Designing a minibinder against the repressor NrdR

This site on NrdR, a bacterial transcriptional repressor, poses a problem of mixed chemistry. Hydrophobic side chains, mostly on helices, lie among arginines, lysines and acids, and a binder has to cover the greasy surface while accommodating the charges around it.

Target sequence: MKCPFCSHLETQVIETRVFEDAASIRRRRQCAACSKRFTTYERSDVSFPAVVKKDGRRVEYGHDKLLASFKLALRKRPVSTGRIDSAIERIEEKLLNLGLREVPSSRIGELVMRELKKLDKVAYIRFASVYRSFEGIDDFRALVDEVRK

Starting binder, 66 residues: DRRRELLRRETERVFYLLFNIEEEEFFSFLYRFLRFLKREANEEERRYVDEVFKEEREARRAFFFQ

Computed backbone of the complex, before any changes:
Amino acid sequence: MKCPFCSHLETQVIETRVFEDAASIRRRRQCAACSKRFTTYERSDVSFPAVVKKDGRRVEYGHDKLLASFKLALRKRPVSTGRIDSAIERIEEKLLNLGLREVPSSRIGELVMRELKKLDKVAYIRFASVYRSFEGIDDFRALVDEVRK
Amino acid sequence: DRRRELLRRETERVFYLLFNIEEEEFFSFLYRFLRFLKREANEEERRYVDEVFKEEREARRAFFFQ
């Protein structure tokens, strides 16, 4: 790894520390040329797929956008933060395990609807009412009927 | 006119109840309104309700993850 002080290409690890979560490693390095010491952090390089919108635009996957949608759908509903977090973790695991560079936003919407259906039927209806394509109020009734069974 | 204004208000109320949440009131109101549409509304009035429904849907869609 390149030295940040003198740009020499050889630096040596002199100490390694694993954080409690085991998700990252801190290394102390020393430059072979100038002897200065600095710290680096290592994490797994695992990327979520890009999201392809209906208009063809590609955007980065955003955890906070997904969380905001769950909070909006579940506004005033008796669902704990822990259950919301677990639902998002399941979606994120599925997205990572696809092994894809891109996913259509419709795939994420389907995953969200599956999780909301388990969490709260009203939140599911709220999200589906705007996410699915409906021709009219009769198609909406069919959705509501499905959930009440 | 007055009839179309009523239909617009009732359709808007479906979404209001759904998002502001009196769960029993939402279901009760929705099914009463749907029964009214089936029995009392003509074809033009039903199409108007579908237009208002679409307007309400699009207005709320902007607030959700796409």
């Amino acid at each position: 790894m390149k030295c940040p002080f003198c740009s020499h290409l050889e630096t040596q690890v002199i100490e390694t520390r694993v954080f409690e979560d085991a998700a990252s490693i801190r290394r102390r390095r020393q430059c072979a040329a100038c002897s200065k010491r600095f710290t680096t952090y290592e994490r797994s390089d695992v990327s979520f797929p890009a999201v392809v919108k209906k208009d063809g635009r590609r955007v980065e996957y955003g955890h906070d956008k997904l969380l905001a949608s769950f909070k909006l759908a579940l506004r005033k509903r008796p669902v704990s933060t822990g259950r919301i977090d677990s639902a998002i973790e399941r979606i994120e695991e599925k997205l990572l395990n696809l092994g894809l560079r891109e996913v259509p936003s419709s795939r994420i919407g389907e995953l969200v609807m599956r999780e909301l259906k388990k969490l709260d039927k009203v939140a599911y209806i709220r999200f589906a009412s705007v996410y699915r394509s409906f021709e009219g109020i009769d198609d909406f009734r069919a959705l509501v009927d499905e959930v009440r069974k | 006119d007055r009839r179309r204004e009523l239909l617009r208000r009732e359709t808007e109320r479906v979404f209001y109840l759904l998002f502001n949440i009196e769960e029993e009131e939402f279901f009760s109101f929705l099914y009463r309104f749907l029964r009214f549409l089936k029995r009392e509304a003509n074809e033009e009035e039903r199409r108007y309700v579908d237009e208002v429904f679409k307007e309400e849907r699009e207005a709320r869609r902007a607030f959700f993850f796409q």

The binder starts with three helices and a short tail. On helix 1, L18 and F19 meet the target around I125 and R126. Helix 2 lies along the target's helix from I137 to R148. On helix 3, F53 and R57 face the target's S129 to F140 stretch, and the tail's F64 and F65 reach a further patch that includes the target's L72 and I108.

All structures and effects on binding described here come from a predictive model, not from laboratory measurement. Each candidate is built on the incumbent, the best design so far, and compared with it. Changes are always in the binder.

1. L30R/F53M comes out far behind in the prediction. Binder L30 had covered the target's F140 and V144, and binder F53 its F134, G136, I137 and F140. The candidate finds no reliable placement, so its contacts cannot be read. Putting a charge against hydrophobic surface while removing a neighbouring ring is plausibly costly, but the effects cannot be separated.

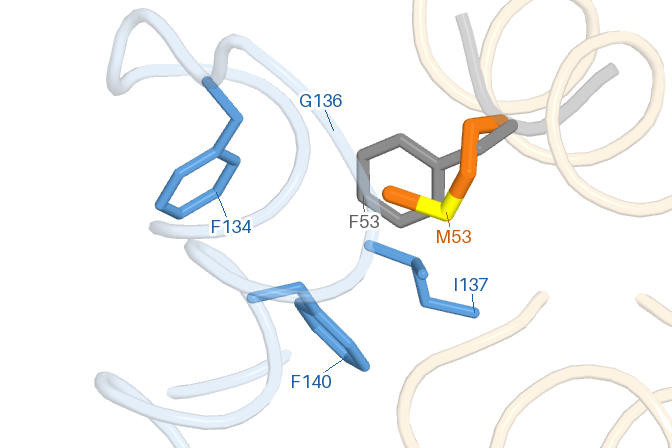
F53M, with the candidate laid onto the earlier pose, beside target F134, G136, I137 and F140 (old side chain gray, new orange, target residues blue). Throughout, dashed lines are the polar contacts of just the one model drawn; the text goes by what most predictions agree on, which may be fewer bonds.

2. V52L is inferior by the score. Neither side chain at this helix 3 position keeps in touch with the target, yet binder V49 loses target I137, and binder F53 loses F134 and G136. The larger residue may disturb how the helix sits.

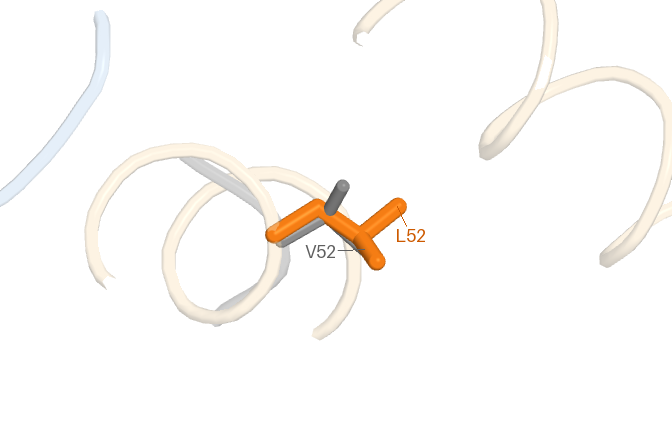
V52L, with no target residue close enough to draw.

3. With L18F/V49L, the prediction falls far behind. The binder's L18 had rested on target I125 and R126, and its V49 on I137. Both replacements are hydrophobic but larger. The model settles on no convincing complex, leaving it unclear which is responsible.

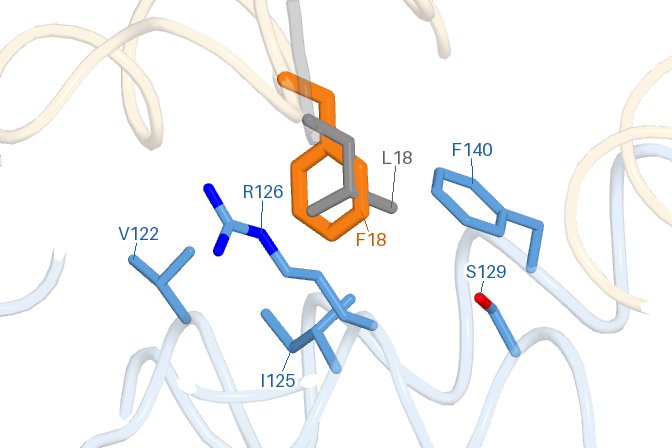
L18F with target V122, I125, R126, S129 and F140.

4. F27Y comes out ahead in the prediction. This helix 2 ring keeps target V144 and R148 but leaves I125, while binder F26 picks up V144. A hydroxyl may suit the border between hydrophobic and charged surface, although it forms no new hydrogen bond and the contacts only partly explain the gain. Y27 is carried forward.

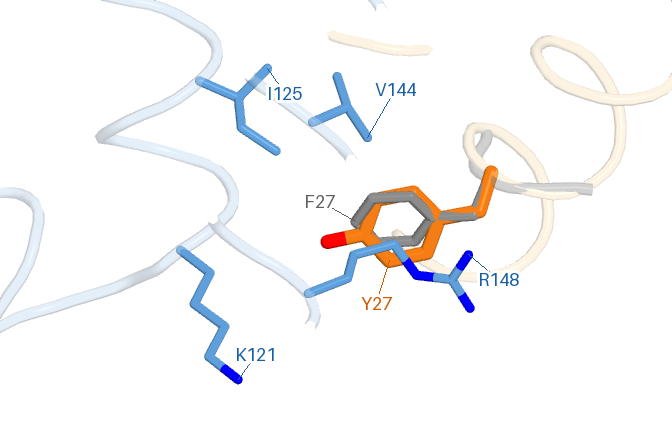
F27Y with target K121, I125, V144 and R148.

5. By the score, L30Q/F53Y is far inferior. Binder Q30 keeps target V144 but loses F140. Binder Y53 retains the phenylalanine's partners and adds a hydrogen bond to the target's S129 backbone. The pose shifts, however, and binder Y31 lets go of target D145. A polar amide on the hydrophobic face is a reasonable suspect, though it is not tested alone.

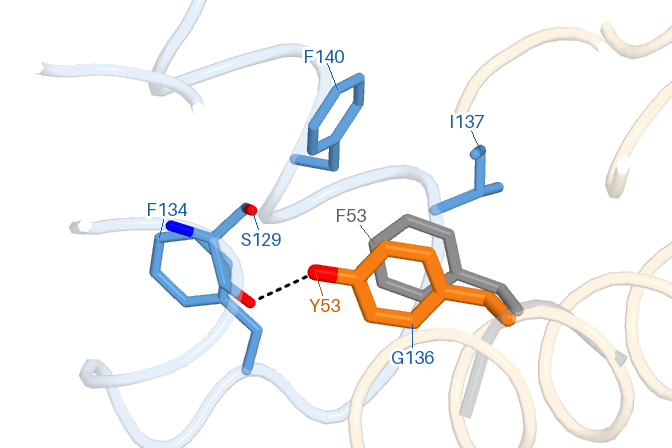
F53Y with target S129, F134, G136, I137 and F140.

6. Y31L/F53M ends up behind in the prediction. Binder Y31 had lain against target R141, D145 and R148, hydrogen bonding to D145; leucine reaches only R141. Binder M53 keeps the ring's partners. The lost reach and hydroxyl could explain the result, but methionine may also fill its space less well.

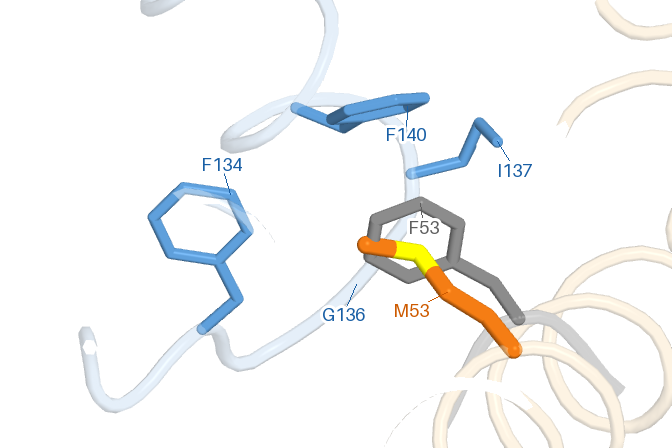
F53M with target F134, G136, I137 and F140.

7. L30F/F63L is about level by the score. Binder F30 adds target I137 and R141 to the leucine's F140 and V144, while binder F26 loses F140. Position 63 only grazes target L72 either way. The hydrophobic face seems to accept a ring at 30 without net benefit, and the incumbent stays.

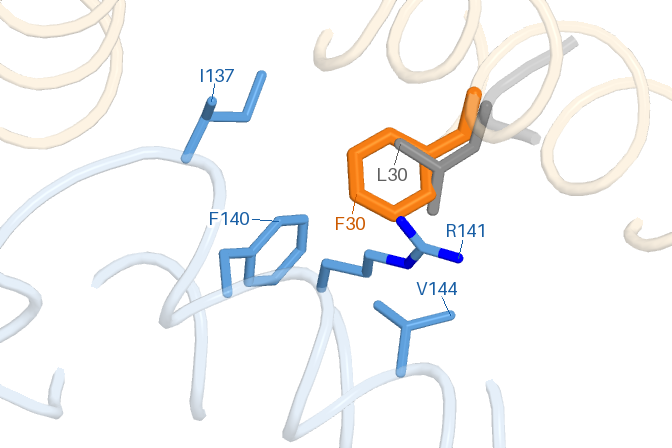
L30F with target I137, F140, R141 and V144.

8. The prediction puts F53Y/F64M behind. Binder Y53 has the same partners as before. In the tail, M64 keeps target L72, F127 and V130 but loses A73 and the backbone hydrogen bond to S69. Binder R57 also gives up its bonds to the target's V130 and R132 backbone. Either change could be responsible.

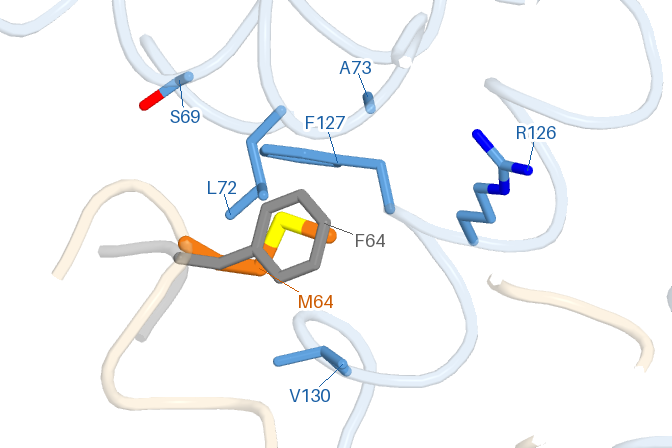
F64M with target S69, L72, A73, R126, F127 and V130.

9. F19E makes no real difference to the score. The binder loses its ring against target R126, but its backbone still bonds to that arginine and now also to R75. Main-chain bonds need no particular side chain, which may explain the tolerance. F19 stays.

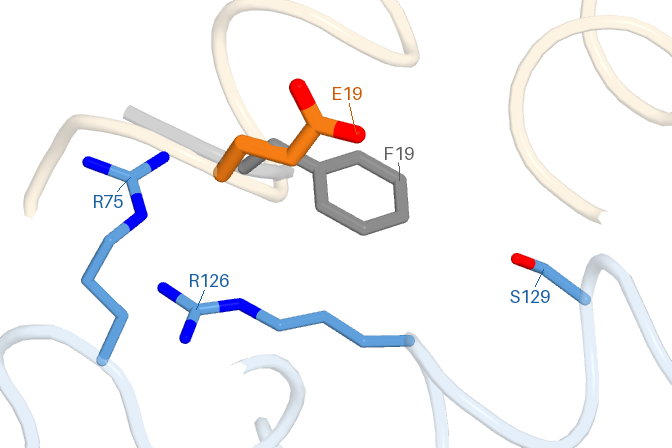
F19E with target R75, R126 and S129.

10. L18W/R57W comes out far behind in the prediction. Binder W18 keeps the leucine's contacts and adds target F140. Binder R57 had hydrogen bonded to the target backbone at S129, V130 and R132; tryptophan bonds only to R132 and lies against S129, V130 and F134. An indole probably cannot match a guanidinium at satisfying several backbone carbonyls.

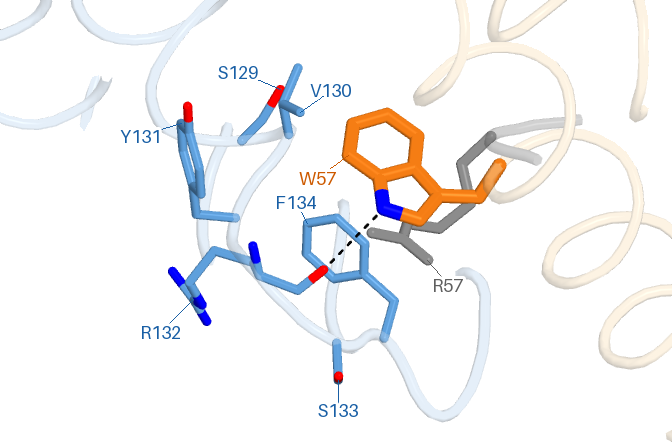
R57W with target S129, V130, Y131, R132, S133 and F134.

11. L18W alone is roughly even with the incumbent in the prediction. The indole adds target F140, V144 and a hydrogen bond to S129, but binder E23 loses its salt bridge to R77, and binder L30 loses F140. L18 stays. Since W18 is tolerated, R57W is the likely source of the previous candidate's large drop.

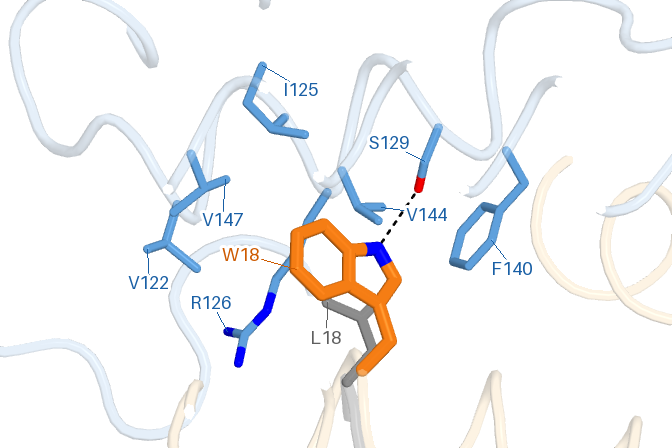
L18W with target V122, I125, R126, S129, F140, V144 and V147.

12. For L18I, the score is essentially unchanged. Isoleucine keeps target I125 and the backbone bond to R126, trading contact with that arginine's side for V122. The position appears to accept quite different hydrophobic shapes. The incumbent is retained.

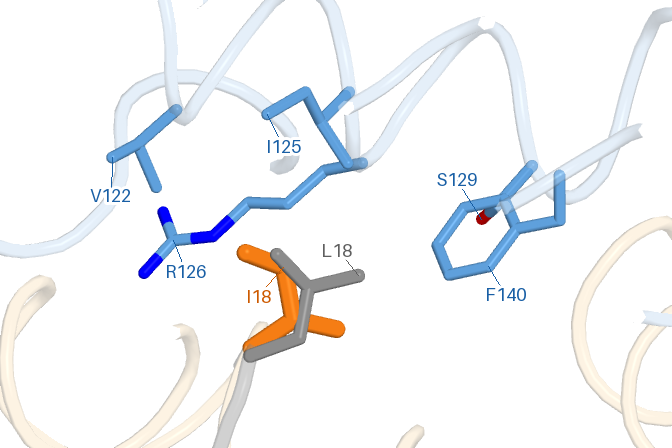
L18I with target V122, I125, R126, S129 and F140.

13. Y27D/Y31D is inferior by the score. Binder D27 forms a salt bridge with target R148, and D31 with R141, but the rings' contacts with V144 and D145 disappear. Binder L30 loses V144 too. Exposed ion pairs apparently repay less than the tyrosines' broad coverage provides.

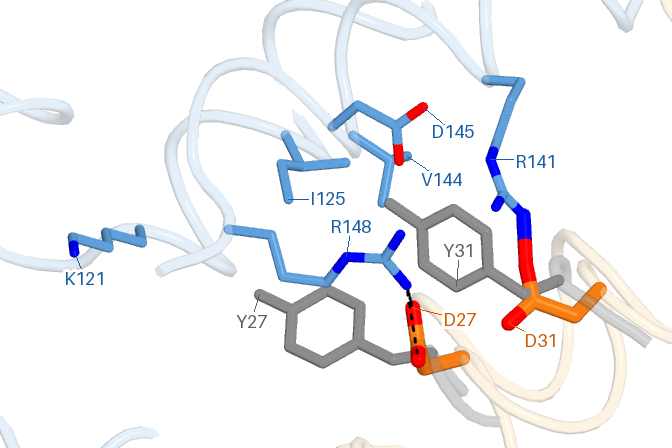
Y27D/Y31D with target K121, I125, R141, V144, D145 and R148.

14. L18D lands far behind in the prediction. Aspartate leaves target I125 and R126 and merely brushes K76. Binder F19 comes off R126, E23 loses R77, and F26 loses F140. Given the tolerance of isoleucine and tryptophan, the likely problem is a short, charged group where hydrophobic cover is needed.

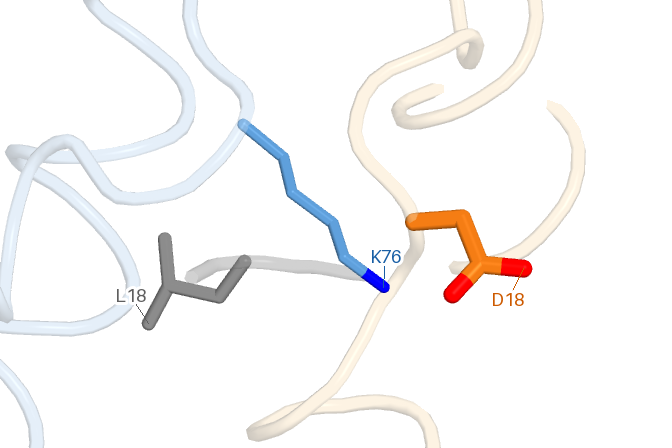
L18D near target K76, with the old binder laid onto the new pose.

15. F33W/F64V comes out behind in the prediction. On helix 2, W33 hardly reaches target I137, which the phenylalanine had covered. Binder V64 keeps target F127 and V130 and gains Y131, but loses L72, A73 and the S69 bond. Valine seems too short to span this patch, though both changes may contribute.

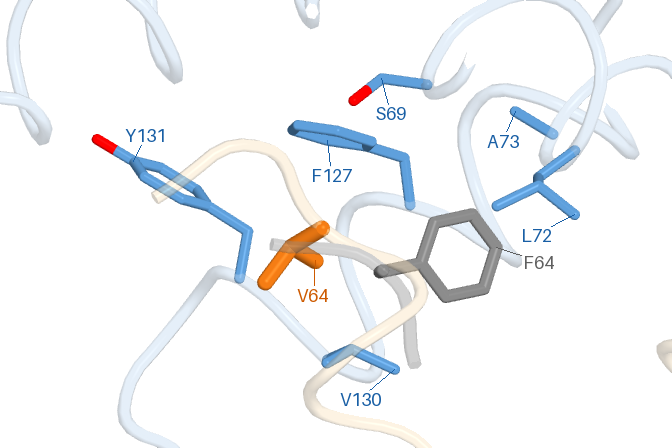
F64V with target S69, L72, A73, F127, V130 and Y131.

16. F53N/F65L proves far inferior by the score. Binder N53 only skims target G136, I137 and F140. Binder L65 keeps F127 and Y131, adds L66, S69 and I108, and makes backbone bonds to target K53 and S69. Even so, the pose shifts. Uncovering the hydrophobic surface beneath binder position 53 is the likelier cause, although it is not isolated.

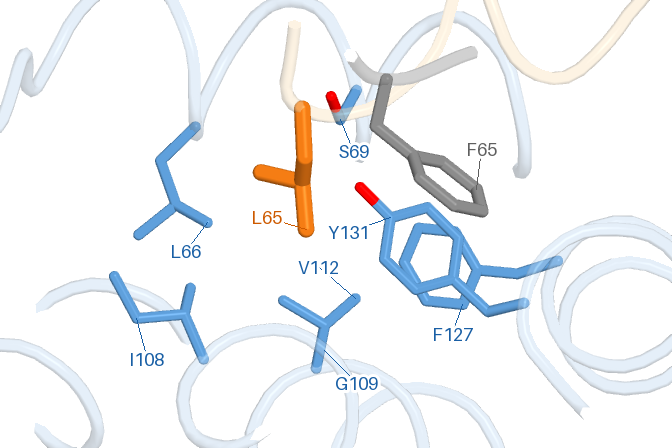
F65L with target L66, S69, I108, G109, V112, F127 and Y131.

17. E22Q/L34M is superior by the score. Binder position 22, in a loop, has no lasting target contact before or after. On helix 2, M34 keeps the leucine's hold on target I137 and R141 and extends to D138. A longer, flexible side chain may suit this edge, but removing the loop's charge could also matter. Both changes are carried forward.

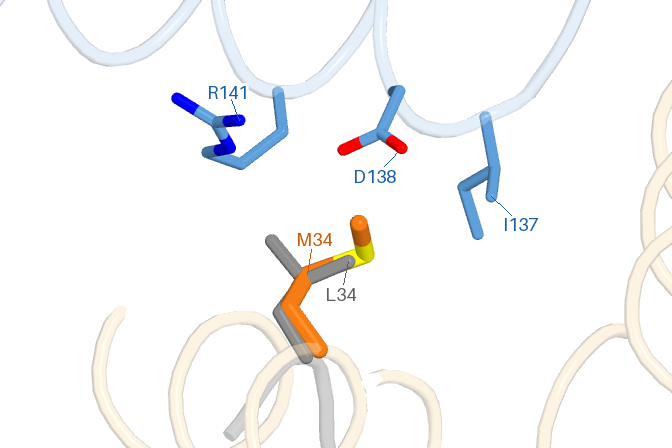
L34M with target I137, D138 and R141.

18. D50T/F53W trails in the prediction. Binder D50 had hydrogen bonded to the target's I137 backbone, near the start of a helix, where a carboxylate is well suited. Threonine loses that bond and only grazes E135 and G136. Binder W53 keeps I137 and F140 but loses F134 and G136. Either loss could account for the result.

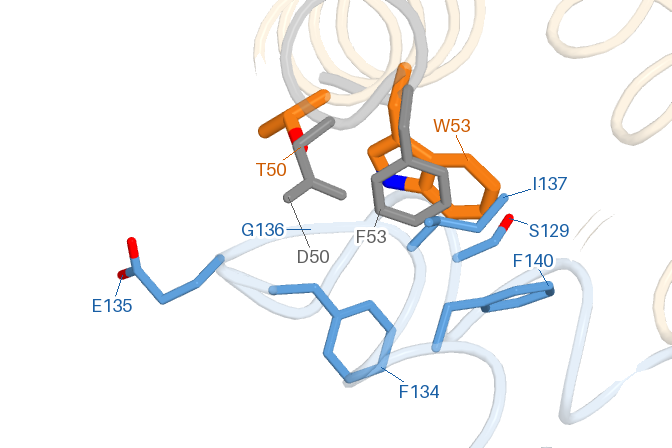
D50T/F53W with target S129, F134, E135, G136, I137 and F140.

19. I21G/E24R comes out ahead in the prediction. Binder E24, on helix 2, had only brushed target R148, and neither R24 nor either residue at loop position 21 holds a steady contact. Binder L30 gains target R141. Glycine might ease the turn between helices, but the contacts do not explain the gain. Both changes are kept.

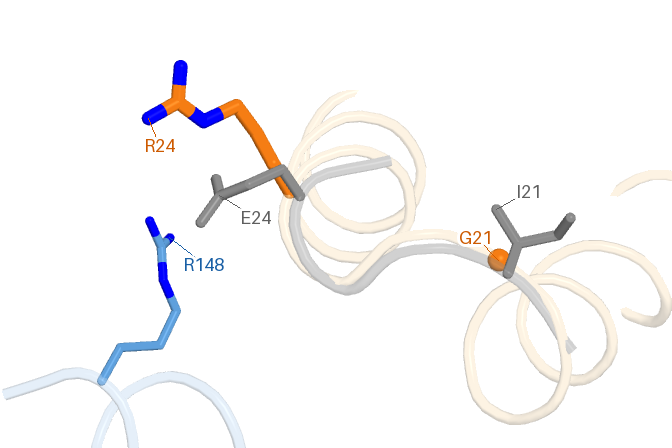
I21G/E24R near target R148.

The best design overall carries I21G/E22Q/E24R/F27Y/L34M. It is far superior to the start by the score, and its interface is predicted with confidence.

Final sequence: DRRRELLRRETERVFYLLFNGQEREFYSFLYRFMRFLKREANEEERRYVDEVFKEEREARRAFFFQ

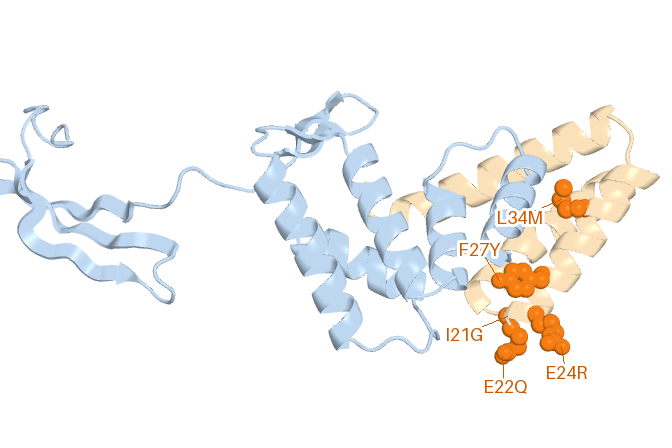
The final complex, with the target pale blue, the binder pale orange and side chains that differ from the start as orange spheres.

For this target, the predictions favor continuous hydrophobic cover over I125, I137, F140 and V144. Binder position 18 accepts leucine, isoleucine or tryptophan, and position 30 leucine or phenylalanine, with F26 and F33 alongside. Phenylalanine remains the choice at binder 53, and at 64 against the target's L72 and F127 patch. Every candidate replacing either falls behind, though always with a second change present.

At the charged rim, the predictions favor tyrosines at binder 27 and 31 and, as part of a pair of changes, methionine at 34. They also support keeping binder R57 and, less certainly, D50, whose side chains can hydrogen bond to the target's backbone. Binder 19 tolerates losing its ring, and the region from 21 to 24 offers room for predicted gains without direct contact.

The changes to avoid, on these predictions, are charged or polar groups on the hydrophobic face, acids in place of the rim tyrosines, tryptophan at binder 57 and leucine at 52. Extra contacts alone do not reliably improve predicted binding, especially when they displace those of neighbouring residues.